# Substitutions in a minibinder against a bleomycin resistance protein

Target, the bleomycin resistance protein from Comamonas: MNEHKPVFISTTPVLASLDMARTVAFYARVLGARTVHAQPGEYAIVSLGGLELHFWACQDPEIPRQTSCRIQVAGIAALHAQCLAENAVHPNGGLRQQPWGTQEFSLLDEDGNCVTFYETHPAAAAA

Starting minibinder, 84 residues: RSLAAQERELREHLADIRRQVIEALKTFPREDWRENFEAFVAAVMRVMSRAVRRTGSKALQRSLKEIAKESRREFEEAFEELMA

Predicted structure:
Amino acid sequence: MNEHKPVFISTTPVLASLDMARTVAFYARVLGARTVHAQPGEYAIVSLGGLELHFWACQDPEIPRQTSCRIQVAGIAALHAQCLAENAVHPNGGLRQQPWGTQEFSLLDEDGNCVTFYETHPAAAAA
Amino acid sequence: RSLAAQERELREHLADIRRQVIEALKTFPREDWRENFEAFVAAVMRVMSRAVRRTGSKALQRSLKEIAKESRREFEEAFEELMA
């Protein structure tokens, strides 16, 4: 047994926030996120149940506009409709079937961070 | 905002969501359309229910609930037309 071999466990997206209270409120309203930690002017953490999103306090509005992450989900139809109803779907990122076997859409937050949600479709994966 | 203006805005919003849901549904295999349609509508109705509860006027809440019920029927009709 190699006791010193590293094992990769998980990853946590870190996004940029221009206004922590606004960011936390957005993710709570749109995704049902729960606040885990909030230190205004420094850092915030919200939970989506099975994962966290972290936000650092950013003063440069260009940084969030160029910041993105991808999150695998189950139930992407419901999530897409939820984001649509909250006016949070990226104008260029509506729900699409990708040729490699995922359904995906993008959420655009109020600072310009782009969160792409994707779901592997079992039939496409079997090919 | 007047009651009438809020009702009109909600109906327009729901109609736009309905159009986009029908188009998004077509991106799934046809055998999955029923299940995904039900997921779409349930999600929209949950969001609407939360928004209605945040409204301070009981008269407005009753009006918005009726519009949501009307919209649910319109979702069902659009889905039936798609399946025909």

The site centers on a target helix, where alanines A77, A78, A81 and A85 lie among larger residues such as L84 and E86. Target L95, in a loop, and Q103, in a strand, extend the surface. The binder meets it with helices 1 and 2 and the loop between them.

All structures and binding effects here are computed predictions, not measurements. Each design is made from, and compared with, the best so far, called the template.

## 1. N36D/R50I

Q: What does N36D/R50I do in binder helix 2?

A: Predicted affinity is much lower. In the template, binder N36 rests on target A77 and binder R50 forms a salt bridge with target E86; the variant has no reliable placement. A new charge beside alanine or the lost ion pair could be responsible, but their effects cannot be separated.

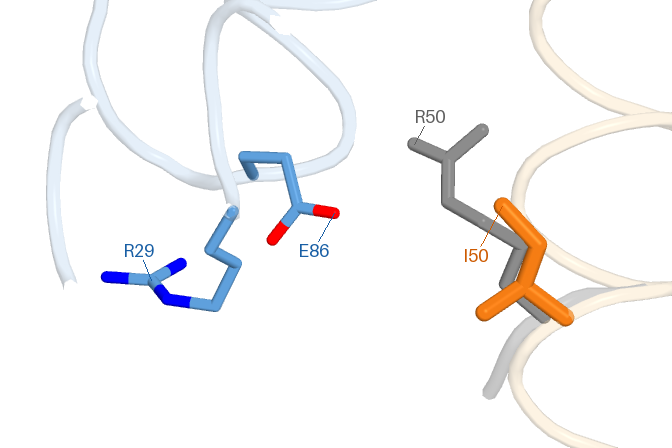
Binder R50I, overlaid on the template's pose, with the old side chain gray, the new one orange, and target R29 and E86 blue. In every panel, a dashed line is a polar contact in that particular model; the text follows the consensus of the predictions, so the two can differ.

## 2. V44Y

Q: How does an aromatic ring fare in helix 2, as V44Y?

A: It is predicted to impair binding. Binder V44 only grazes target A81, and with tyrosine the binding geometry becomes uncertain. A light contact need not mean spare room, and the ring is probably too large.

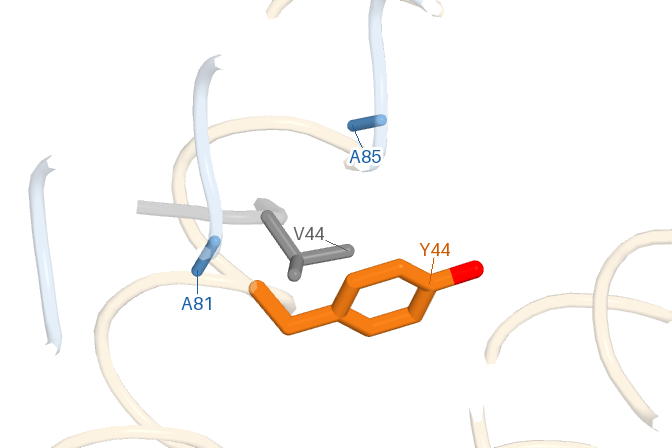
Binder V44Y with target A81 and A85.

## 3. I17V

Q: What follows when I17V removes one carbon in helix 1?

A: Computed binding goes up, and this design becomes the template. Binder I17 lies against target A85, whereas V17 lies against target L84. Valine keeps the branched, nonpolar character, and its smaller size may let the helices fit together more comfortably.

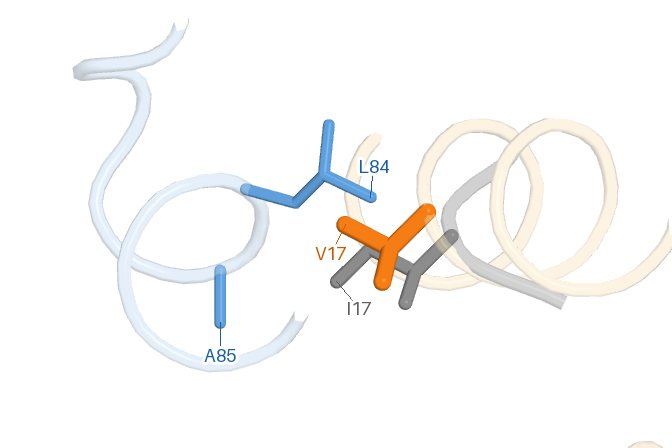
Binder I17V with target L84 and A85.

## 4. H13S

Q: What about H13S, a small polar side chain in helix 1?

A: The calculation strongly disfavors it. Binder H13 hydrogen-bonds to the backbone of target A85 and touches target N87, while the serine design finds no dependable pose. Serine can form hydrogen bonds but probably lacks the reach.

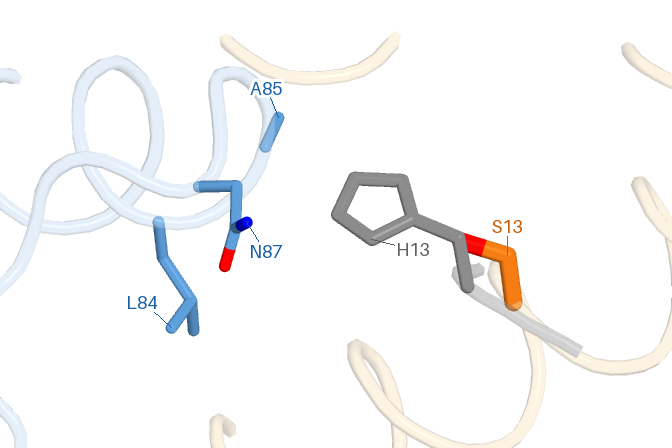
Binder H13S with target L84, A85 and N87.

## 5. A39V/A43G

Q: A39V/A43G enlarges one helix 2 alanine and shrinks another. What is the net effect?

A: Computed binding falls sharply, leaving the pose unresolved. In the template, binder A39 just brushes target A78, while binder A43 nestles against target A78, A81 and Q82. Glycine gives up that methyl group, and both new residues favor helices less than alanine, so either substitution could contribute.

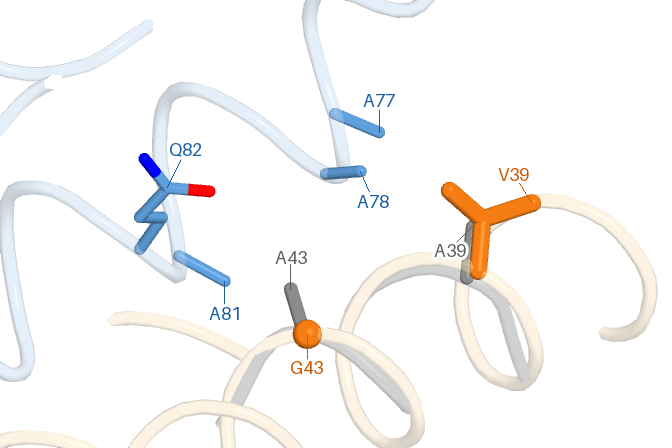
Binder A39V/A43G, overlaid on the template's pose, with target A77, A78, A81 and Q82.

## 6. F28N

Q: How does the binder's loop respond to F28N?

A: The substitution is predicted to be highly deleterious. Binder F28 sits against target L95, Q103 and H121, and no convincing complex emerges with asparagine. A short amide presumably cannot replace the ring's broad nonpolar face.

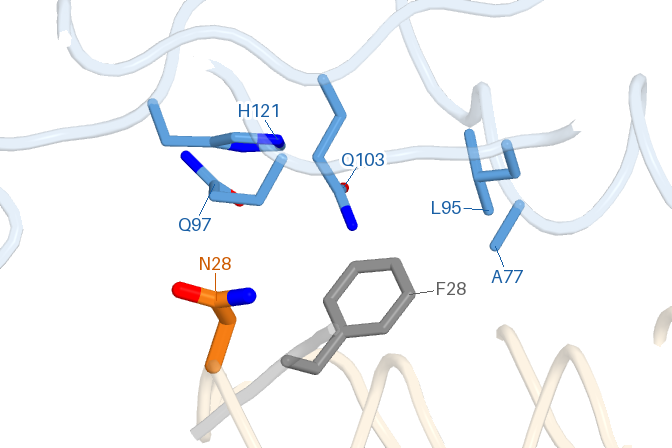
Binder F28N with target A77, L95, Q97, Q103 and H121.

## 7. H13W

Q: What happens when H13W supplies a larger ring?

A: Predicted affinity drops steeply. Binder H13 engages the target's A85 backbone and N87, but the tryptophan design cannot be placed with confidence. Tryptophan also has a ring NH, so its bulk or the donor's position is the likely difficulty.

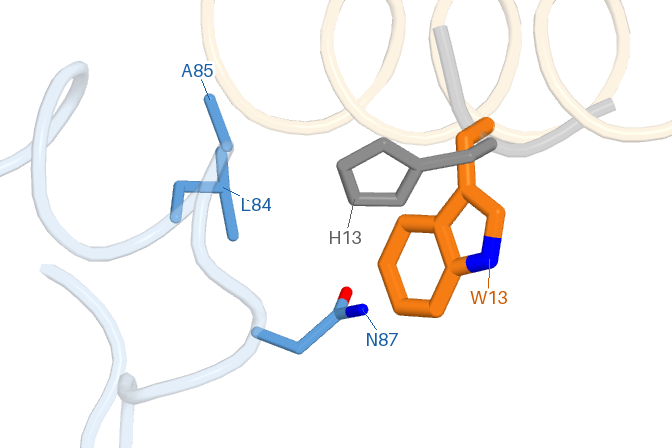
Binder H13W with target L84, A85 and N87.

## 8. A24M

Q: A24M lengthens a nonpolar side chain in helix 1. With what result?

A: It is predicted to impair binding severely. Binder A24 meets target L95, and methionine leaves the binder's position in doubt. The chemistry suits leucine, which suggests that the problem is space.

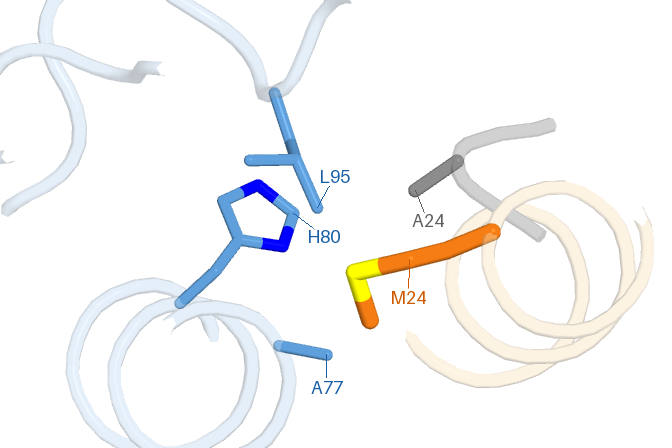
Binder A24M with target A77, H80 and L95.

## 9. V47R

Q: What does a positive charge in helix 2 bring, through V47R?

A: Computed binding goes far down. Binder V47 fits against target Q82, A85 and E86. Arginine might seem a partner for that glutamate, yet it yields no trustworthy pose, perhaps because this spot needs compact nonpolar packing.

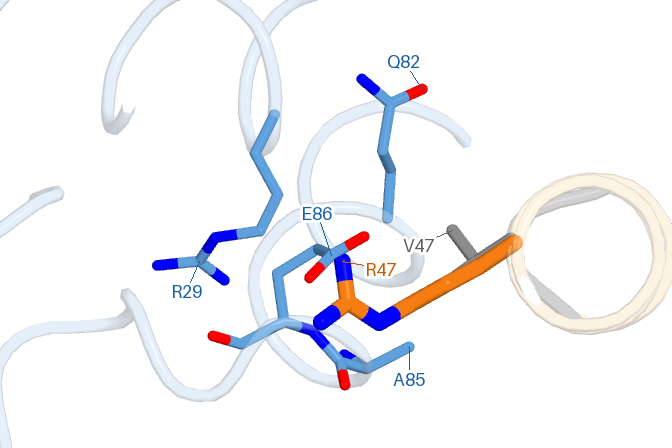
Binder V47R, overlaid on the template's pose, with target R29, Q82, A85 and E86.

## 10. F28Q

Q: Glutamine is longer than asparagine. How does F28Q fare?

A: Predicted affinity is far below the template's. The contacts of binder F28 with target L95, Q103 and H121 give way to an ill-defined complex. Both amides fall short, suggesting that this pocket prefers a large hydrophobic group.

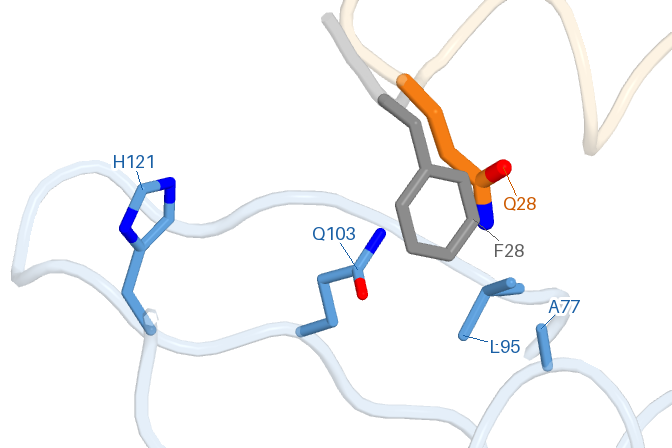
Binder F28Q with target A77, L95, Q103 and H121.

## 11. H13R/A24N

Q: What comes of changing helix 1 twice, with H13R/A24N?

A: The pair is heavily disfavored by the calculation, and no clear binding mode remains. Arginine may miss the bond from binder H13 to the target A85 backbone, and asparagine may crowd target L95 where binder A24 fits. Neither can be singled out.

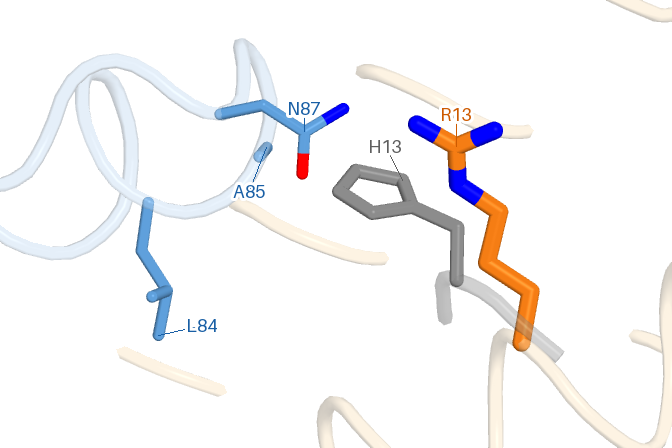
Binder H13R with target L84, A85 and N87.

## 12. D32E/R50K

Q: D32E/R50K preserves both charges in helix 2. Does it matter?

A: It is predicted to improve binding greatly, and becomes the template. Binder D32 has no consistent partner, but the longer E32 hydrogen-bonds to target H121. Binder K50 gives up the arginine's salt bridge to target E86 and holds no lasting contact, while binder F40 gains one with target L95. Glutamate's reach is a plausible explanation, though neither substitution is tested alone.

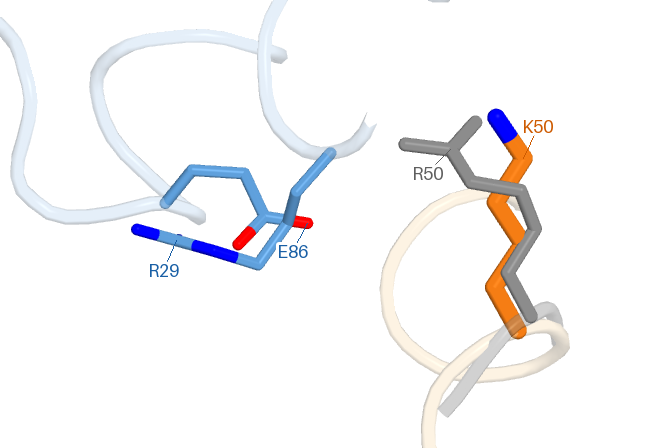
Binder R50K with target R29 and E86.

## 13. H13E

Q: Where does an acidic substitution, H13E, take this template?

A: Computed binding declines steeply. Binder H13 now touches target A85 and hydrogen-bonds to its backbone and to target N87; with glutamate, the arrangement is uncertain. A carboxylate cannot donate to a backbone carbonyl. Together with serine and tryptophan, this suggests a need for a donor of histidine's size and shape.

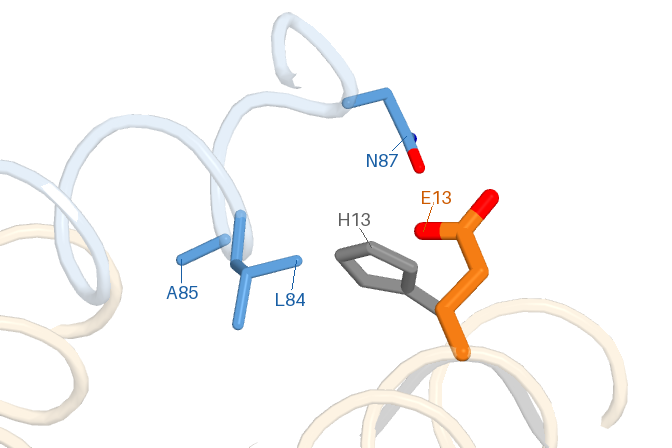
Binder H13E, overlaid on the template's pose, with target L84, A85 and N87.

## 14. Q20N

Q: What is the effect of shortening a helix 1 amide with Q20N?

A: Predicted affinity is much lower. Binder N20 still touches target L84, as Q20 does, but binder H13 loses its packing against target A85. The shorter side chain may shift the helix, although this modest contact change does not fully explain so large a drop.

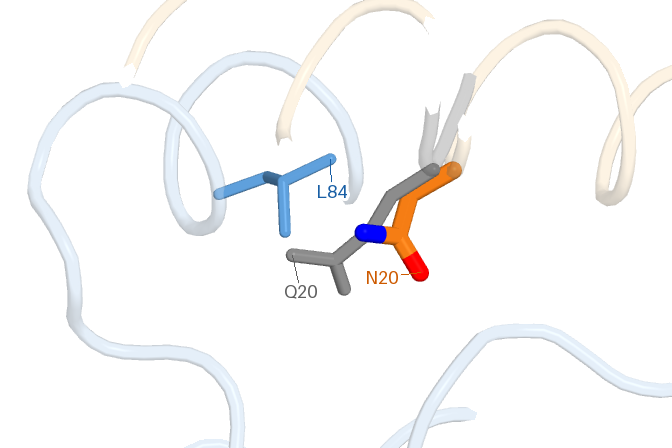
Binder Q20N with target L84.

## 15. N36W

Q: How does helix 2 take N36W?

A: It is predicted to be strongly deleterious. Binder N36 lies against target A77, whereas the tryptophan design has no well-defined pose. The indole is probably more than this space can hold.

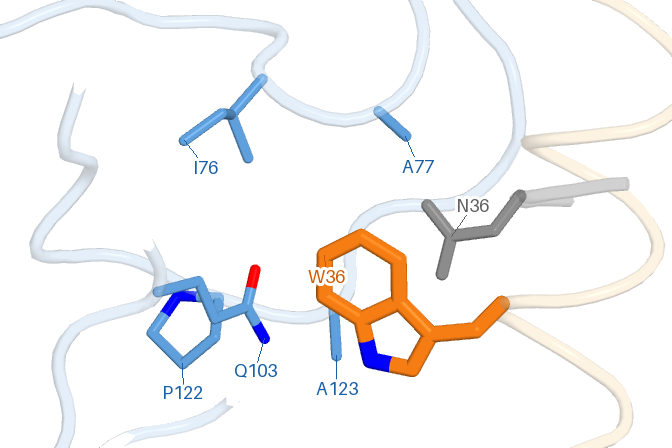
Binder N36W with target I76, A77, Q103, P122 and A123.

## 16. F40S

Q: F40S trades a ring for a hydroxyl in helix 2. What happens?

A: Computed binding rises substantially, and the substitution is kept. Binder F40 covers target A77, A81 and L95, while S40 hydrogen-bonds to the target A77 backbone. Binder V21 and V44 now pack against target A81, and binder F28 reaches target A77. Removing the ring may let its neighbors settle closer to the target.

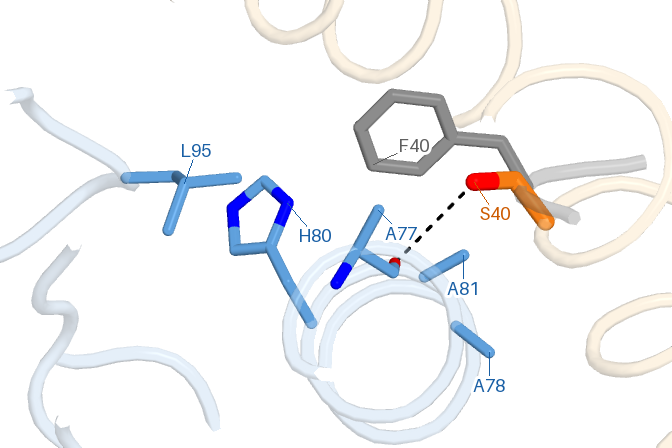
Binder F40S with target A77, A78, H80, A81 and L95.

## The resulting design and what the target wants

The best design overall carries I17V/D32E/F40S/R50K and is predicted to bind far better than the start.

Its sequence: RSLAAQERELREHLADVRRQVIEALKTFPREEWRENFEASVAAVMRVMSKAVRRTGSKALQRSLKEIAKESRREFEEAFEELMA

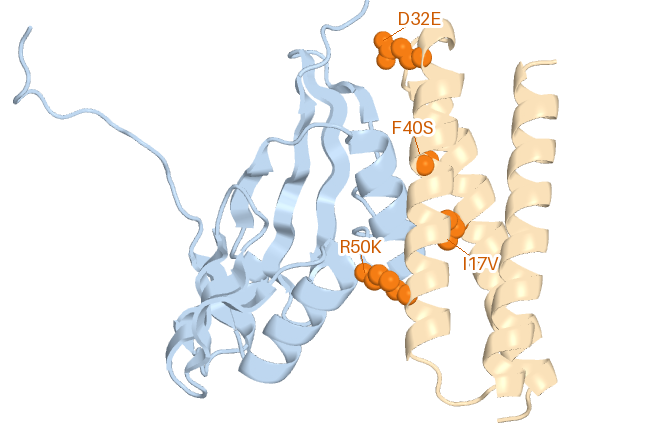
The whole final complex, with the target pale blue, the binder pale orange and side chains that differ from the start as orange spheres.

Against the target's alanine-rich helix, the predictions favor compact binder side chains: V17 on target L84, V21 and V44 on target A81, A43 on target A78 and Q82, and V47 on target Q82, A85 and E86. They also favor a small binder A24 beside target L95, the full length of binder Q20 at target L84, and the ring of binder F28 among target A77, L95, Q103 and H121.

The favored polar groups are binder H13 and S40, which bond to the backbone of target A85 and A77, respectively. Binder T27, never varied, bonds to target Q103. Binder E32 and K50 are favored as a pair, and in the final model they reach target H121 and the target R29 backbone.

The predictions argue against bulky residues at binder positions 24, 36, 40 and 44, arginine at 47, amides at 28, and every tested replacement of H13. They favor a close-fitting surface of mostly small side chains, with an aromatic anchor in the loop and well-placed hydrogen bonds.